The target is a YlxR domain-containing protein from Brevibacterium: MVSSNSAPERMCIGCRARAPQNDLLRLVLQTEPLRIAVDEDRALPGRGAWIHPQADCLEKAVKKSAFAAAFKQRIPRSAYEDHGKWLQKMDNK

The starting design is a 69-residue minibinder: PMEEYIRIFEELMKNQPKEIREEARRELEKAKSLDEAINVPRNIFNKNPQLFSVLLQHLMIAQERGLIQ

This is the structural model for those sequences.
């Protein structure tokens, strides 16, 4: 018997291949301020976009303006400057 | 132009935790050619997916400056 427990499939906005969502990062466009946030726990509200955590897929997404298409609006550079909890892993004692 | 690509990455790394800055420095020191050095940002990201926003920012700046197609 093979495993019957699998994550839903999503399409990567970079390469456009379908993959189990566990293979992908979920990105959410937050407002006020407008920011692209990595939804690590998949709990953030709002429209989600999915992408392989691979440089090739990020490059394709940037070249094709895939974030604007996925979120249905123009995305200013400031929205890509997310320094949230992903960038604050340093734990100084 | 490829030197500038790497310089942008180095500037972005200045804002990162010490562990990440040191990893980036070590990877750049190990690069034996410019071709190897331009892959360092990709290598850092592949080992540290929490840096997604940093790589995305790097690519956006590089695109604006005509450094990537």
């Amino acid at each position: 018997m093979v495993s019957s427990n699998s994550a839903p499939e999503r399409m990567c906005i970079g390469c456009r291949a379908r993959a189990p969502q566990n293979d992908l990062l979920r990105l959410v466009l937050q407002t006020e301020p407008l920011r692209i946030a990595v939804d690590e726990d998949r709990a953030l509200p709002g429209r989600g976009a999915w992408i392989h955590p691979q440089a090739d897929c990020l490059e394709k997404a940037v070249k094709k303006s895939a974030f604007a298409a996925a979120f249905k609006q123009r995305i200013p550079r400031s929205a890509y400057e997310d320094h949230g909890k992903w960038l604050q892993k340093m734990d100084n004692k | 132009p490829m030197e500038e690509y790497i310089r942008i990455f180095e500037e972005l790394m200045k804002n990162q935790p010490k562990e990440i800055r040191e990893e980036a420095r070590r990877e750049l020191e190990k690069a034996k050619s410019l071709d190897e050095a331009i892959n360092v940002p990709r290598n850092i990201f592949n080992k540290n997916p929490q840096l997604f926003s940093v790589l995305l920012q790097h690519l956006m700046i590089a695109q604006e400056r005509g450094l990537i197609q």

The site centers on a hydrophobic patch formed by the target's strand residues L27, I36 and V38 and helical residues L58, V62, F67 and Y80. Around it lie the target's P53 to A55 stretch and charged residues such as E59, R77 and D82. The binder meets it mainly with helices 3 and 4. All structures and shifts in binding described here come from computation, with none measured in an experiment.

What does L12A do to the starting design? It is expected to help, and this candidate becomes the current lead. Neither leucine nor alanine at this helix 1 position touches the target steadily. Elsewhere, the binder's R65 comes near the target's R77, a pairing of like charges, so the contacts do not explain the gain.

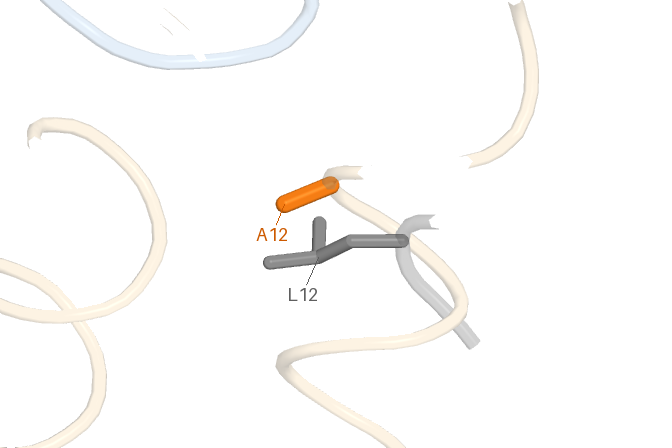
L12A has no target residue close enough to draw; in the close-ups, old side chains are gray, new ones orange and target residues blue. These views use one predicted model apiece and draw its polar contacts as dashes; the discussion ignores those that don't recur across predictions.

How does the current lead respond to N46V with R65K? Predicted binding is greatly reduced, and the model cannot place the candidate reliably. The binder's N46, in helix 3, had hydrogen-bonded to the backbone of the target's A55, which a valine side chain cannot do. Lysine at 65, in helix 4, keeps the positive charge that sat near the target's R77. The missing bond is a plausible cause, though neither change is tested alone.

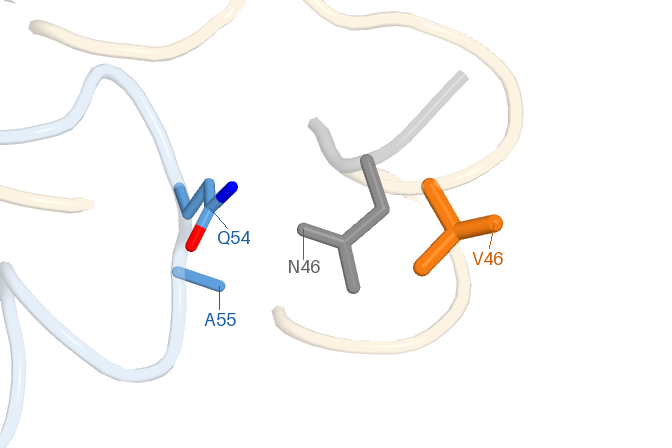
N46V is shown beside the target's Q54 and A55.

What follows from S53H and L56V, both in helix 4? The pair gives a predicted gain and joins L12A in the current lead. Serine only grazed the target, whereas histidine hydrogen-bonds to the backbone of the target's I36 and rests against Y80, E81 and D82. The smaller valine gives up the target's I36 but keeps L58, F67 and Y80. A ring that offers both surface and a polar bond seems to suit this edge of the patch, although the two changes share the credit.

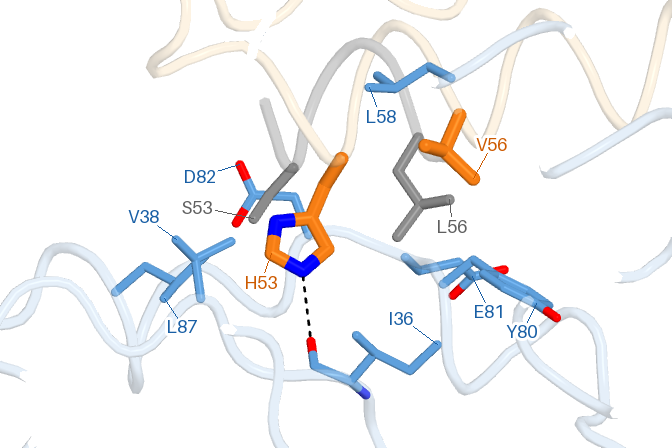
L56V and S53H appear among target residues including I36, L58, Y80 and D82.

Where do F52L, H53N and Q57M leave the design? This helix 4 candidate scores far below the current lead. Leucine at 52 still touches the target's L27 and L58 but no longer reaches V38 or F67. Asparagine keeps the bond to the target's I36 backbone while losing E81 and D82, and methionine makes fuller contact with E81 than glutamine did. Trading rings for smaller side chains probably leaves the site underfilled.

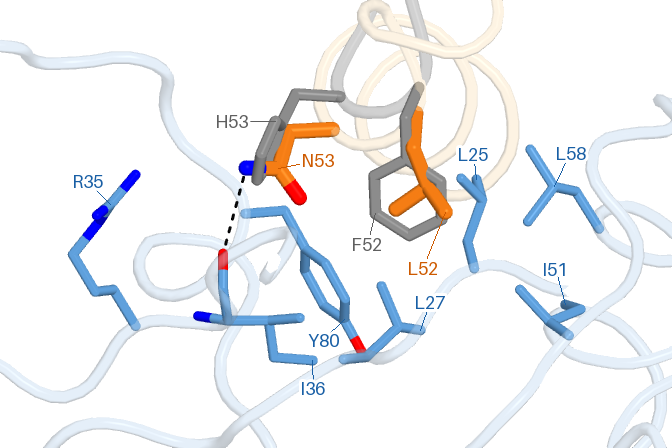
F52L and H53N are drawn with target residues including L27, I36, L58 and Y80.

How does P41I fare alongside P49N? The candidate is much less likely to bind, by the model, and finds no dependable position on the target. The binder's P41, in helix 3, had no steady target contact, while P49, in the loop before helix 4, lay against the target's P53. Removing either proline could alter the backbone's shape, and this pair cannot show which matters.

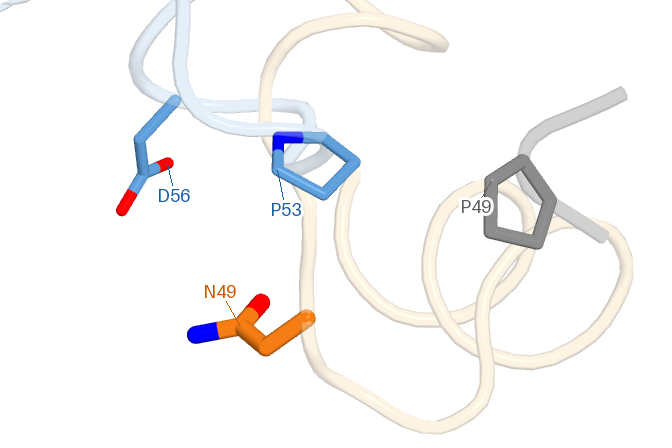
P49N, laid onto the earlier design's pose, is shown with the target's P53 and D56.

What if P49N is paired with F9Y? Again there is a large predicted loss, with the binding mode left uncertain. The binder's F9, in helix 1, had no lasting contact with the target, and tyrosine adds only a hydroxyl. Suspicion falls on P49N, which this candidate shares with the previous one.

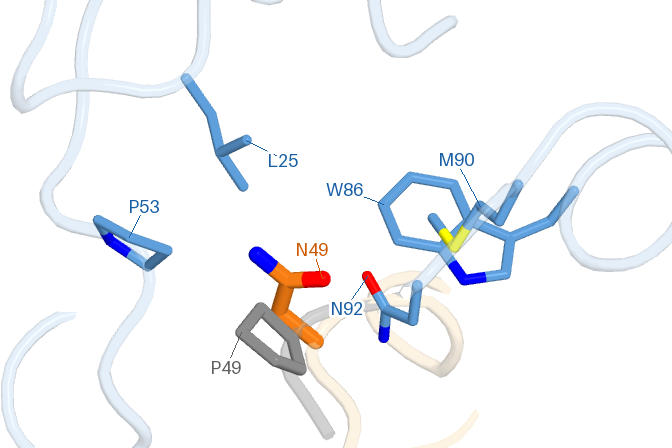
P49N is pictured with target residues including L25, P53 and W86.

What does P49N do by itself? It is expected to hurt badly. Asparagine touches the target's L25 in place of P53, and the binder's R42 and V56 lose contact with the target's E59 and F67, respectively. Proline's rigid ring probably both fits against the target and sets the turn between the two binding helices. This change could account for both preceding losses, so they say little about P41I or F9Y.

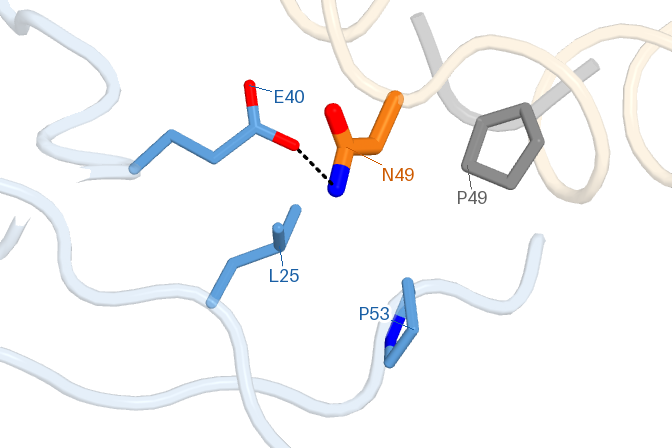
P49N is seen near the target's L25, E40 and P53.

What comes of N46Q together with E64Q? Predicted binding falls far below that of the current lead. Glutamine at 46 has the same amide as asparagine on a longer arm, and it loses the bond to the target's A55 backbone. At 64, in helix 4, a salt bridge with the target's R77 becomes a hydrogen bond from a neutral side chain. Exact reach and opposite charge may both matter, but their effects are not separated.

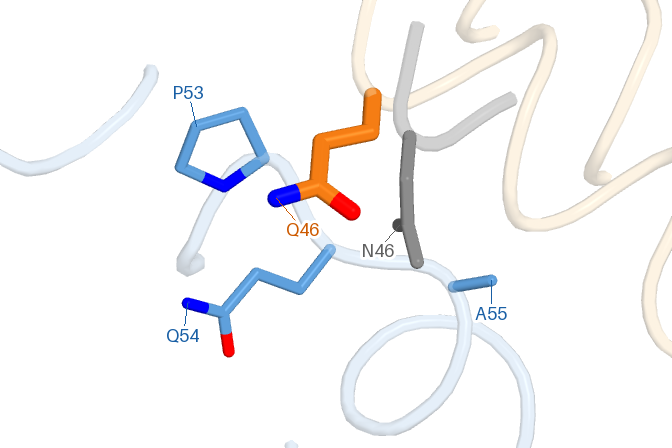
N46Q is displayed with the target's P53, Q54 and A55.

How do N46L and M60W compare with the current lead? They score far below it, and no trustworthy complex emerges. Leucine cannot supply the hydrogen bond that N46 made to the target's A55. The binder's M60, in helix 4, lay against the target's V62 and Y80, where rigid tryptophan may be too bulky to replace a flexible methionine. Either change could be responsible.

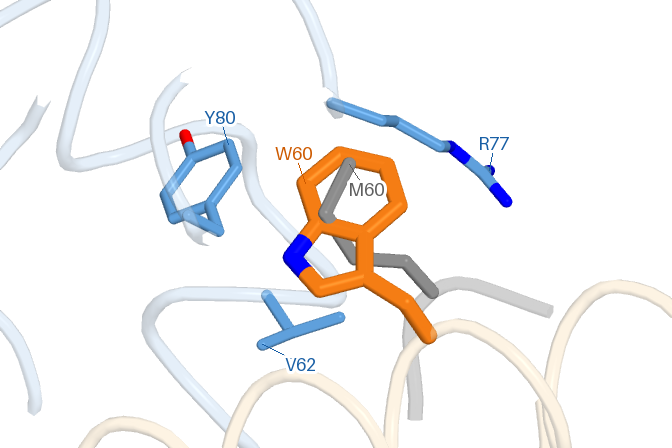
M60W is drawn beside the target's V62, R77 and Y80.

What is the effect of combining F9Y, P41I and Q63R? Predicted binding is improved, and all three enter the current lead. Positions 9 and 41 have no steady target contact before or after. In helix 4, glutamine had only brushed the target's V62 and K63, while arginine lies along K63, presumably through its hydrocarbon stem, since both are positive. Elsewhere, the binder's N15 and Q16 now hydrogen-bond to the backbone and side chain of the target's D82, respectively, and H53 reaches the target's R35. This broader interface may explain the gain, but no single change can be credited.

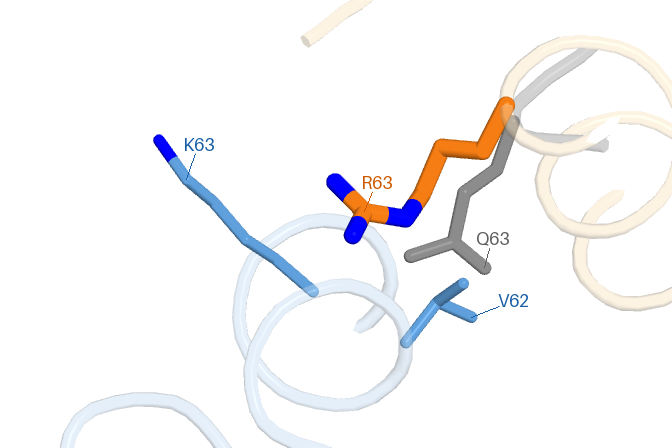
Q63R is shown next to the target's V62 and K63.

What happens with P17S, F45Y and M60F? The result is a large predicted loss. Loop position 17 stays clear of the target. Tyrosine at 45, in helix 3, touches the target's P53, Q54, A55 and L58 just as phenylalanine did, and phenylalanine at 60 keeps V62 and Y80 while adding R77. However, the binder's N15 and V54 let go of the target's D82, and H53 of R35. The local contacts do not identify a cause.

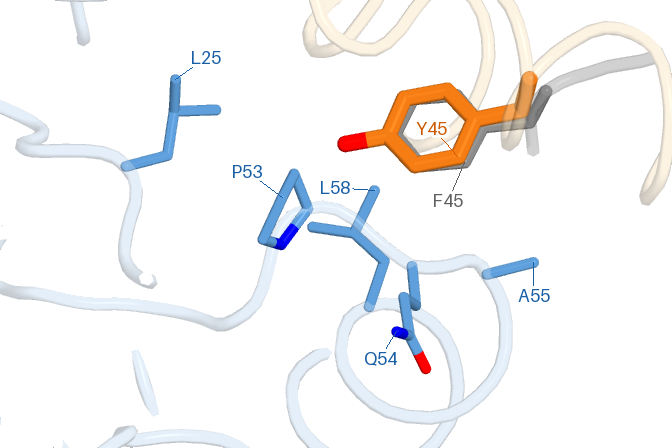
F45Y sits among the target's L25, P53, Q54, A55 and L58.

How does the model judge F45L alone? It finds the candidate far less likely to bind. Leucine retains the target's P53, Q54 and A55 but falls short of L58. The binder's N46 also loses its bond to the target's A55, and N15 its bond to D82. Phenylalanine's reach into the hydrophobic patch seems to steady helix 3 in a way the shorter side chain cannot.

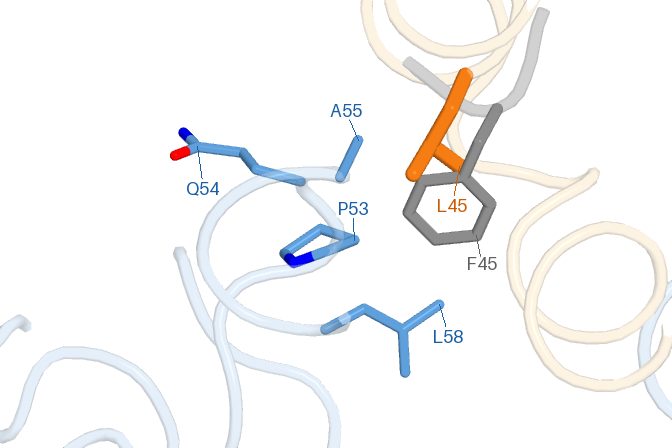
F45L appears with the target's P53, Q54, A55 and L58.

What do V54L, L55F and M60V bring to helix 4? Together they are expected to hurt greatly. Leucine at 54 loses valine's contact with the target's D82. Position 55 still touches the target's A55 and L58, and position 60 still touches V62 and Y80, but the binder shifts and its N15 and Q16 bonds to D82 disappear. The new shapes may seat the helix differently, so keeping the same neighbors need not mean keeping the fit.

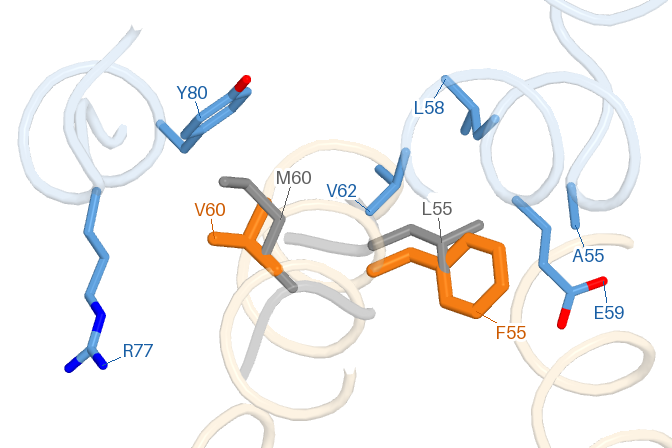
M60V and L55F are pictured with target residues including A55, L58, V62 and Y80.

What does R42L do in helix 3? Predicted binding is sharply reduced. Leucine touches the target's A55 and E59, as arginine did, but cannot form the salt bridge with E59. The binder moves, its F45 leaves the target's P53, and the bonds from N15 and Q16 to the target's D82 break. Since this is the only change, it suggests that the charge pair helps fix the binder's orientation.

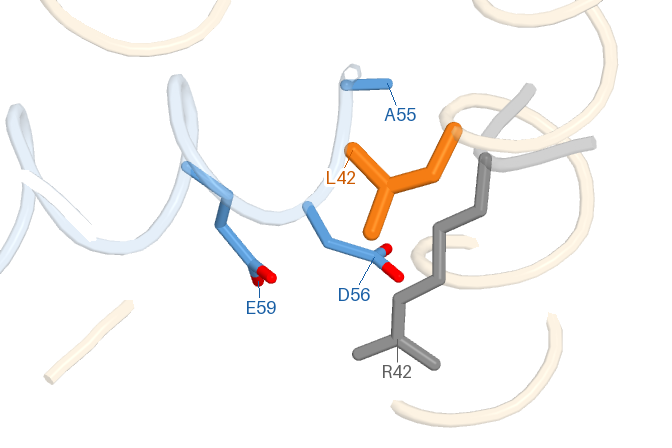
R42L is seen with the target's A55, D56 and E59.

How does the design fare with N46K and R63K? It scores far below the current lead, without a convincing placement. Lysine at 46 replaces the short amide bonded to the target's A55 backbone with a long, charged chain. At binder position 63, lysine keeps the charge but lacks the broad tip of the arginine that lay along the target's K63. Every replacement of N46 so far accompanies a large predicted loss, though always with a second change.

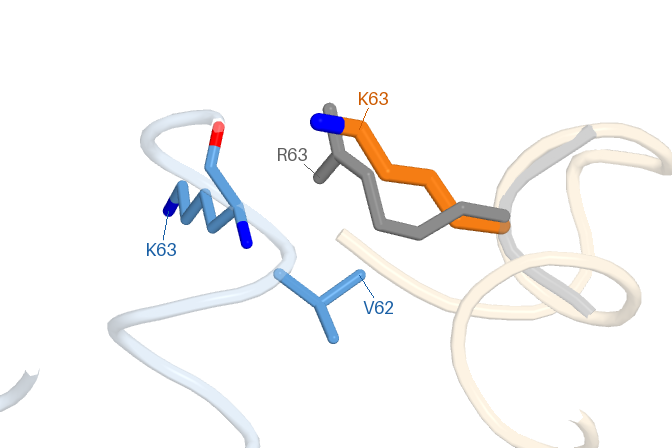
R63K, laid onto the earlier design's pose, is shown with the target's V62 and K63.

What results from H53F, E64L and Q69I? The predicted loss is large, and the model settles on no clear arrangement. Phenylalanine keeps a ring at 53 but cannot make histidine's hydrogen bond to the target's I36 backbone, and leucine cannot form a salt bridge with the target's R77. The binder's terminal Q69 had only skimmed the target's K63. Losing these polar anchors is a reasonable explanation, though Q69I may contribute.

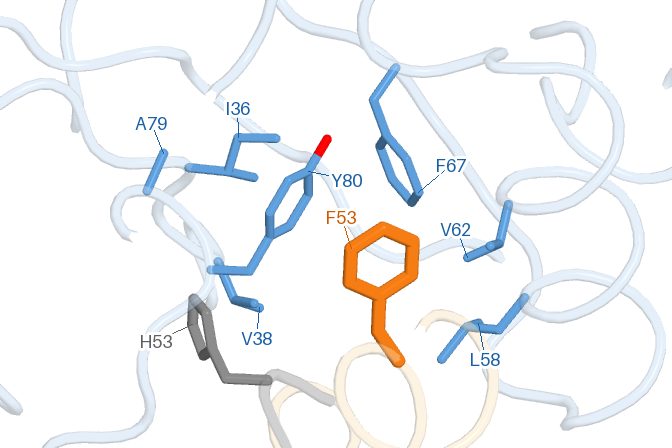
H53F, laid onto the earlier design's pose, is drawn with target residues including I36, V38 and Y80.

What about Q69Y on its own? It is expected to hurt considerably. Tyrosine, like glutamine, makes only glancing contact with the target's K63. Farther away, the binder's N15 and V54 lose the target's D82, and H53 loses R35. Nothing at position 69 itself explains so large an effect.

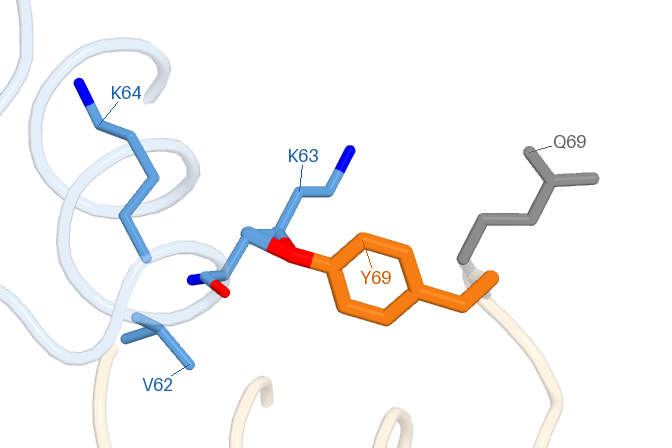
Q69Y is displayed near the target's V62, K63 and K64.

How does I38E affect the current lead? Predicted binding is reduced. Neither side chain at this helix 3 position contacts the target steadily, yet the binder's N15 and Q16 lose their bonds to the target's D82, and H53 parts from R35. A charge in place of a hydrophobic residue may disturb the binder's own packing, though the contacts cannot confirm this.

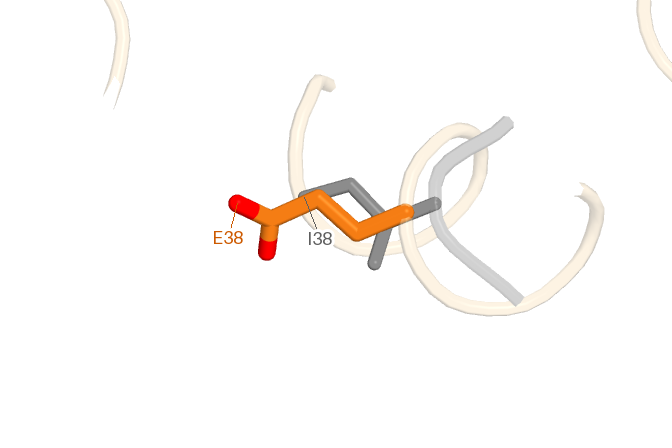
I38E is shown with no target residue near enough to draw.

The best design overall carries F9Y, L12A, P41I, S53H, L56V and Q63R. It scores far above the starting design, and its interface is predicted with confidence: PMEEYIRIYEEAMKNQPKEIREEARRELEKAKSLDEAINVIRNIFNKNPQLFHVLVQHLMIARERGLIQ

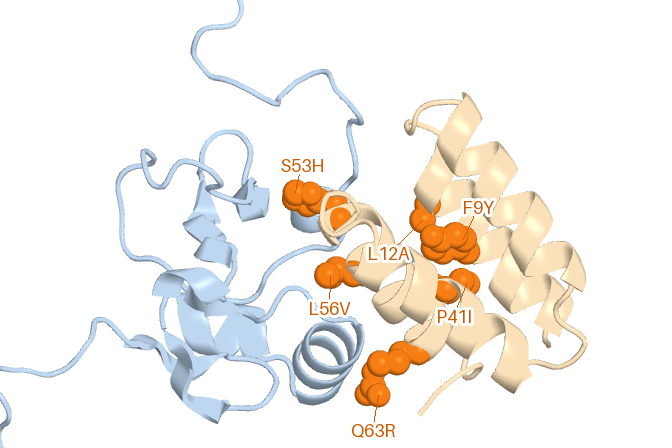
The whole final complex is shown with the target in pale blue, the binder in pale orange and side chains that differ from the start as orange spheres.

For this target, the predictions favor a closely fitted hydrophobic center. The binder's F52 covers the target's L27, I36, V38, L58 and F67, while F45 spans P53 to A55 and reaches L58. Phenylalanine is preferred to leucine at 45, and probably at 52. The binder's L55, V56, L59 and M60 complete the contact with nonaromatic, hydrophobic side chains against the target's L58, V62, F67 and Y80. Proline is favored at 49, between the helices.

Around that center, the predictions favor well-matched polar partners: the binder's R42 for the target's E59, E64 for R77, a short amide at 46 for the A55 backbone, and histidine at 53 for the I36 backbone. The binder's N15, Q16 and Q57 bond to the target's D82, and R63 lies along the target's K63. Support is most direct for R42, F45 and P49, each changed alone. The predictions argue against removing the salt bridges or backbone bonds, shrinking the aromatic anchors or, less certainly, adding rings at 55 and 60. They also disfavor glutamate at 38 and tyrosine at 69, although both positions have little or no contact with the target.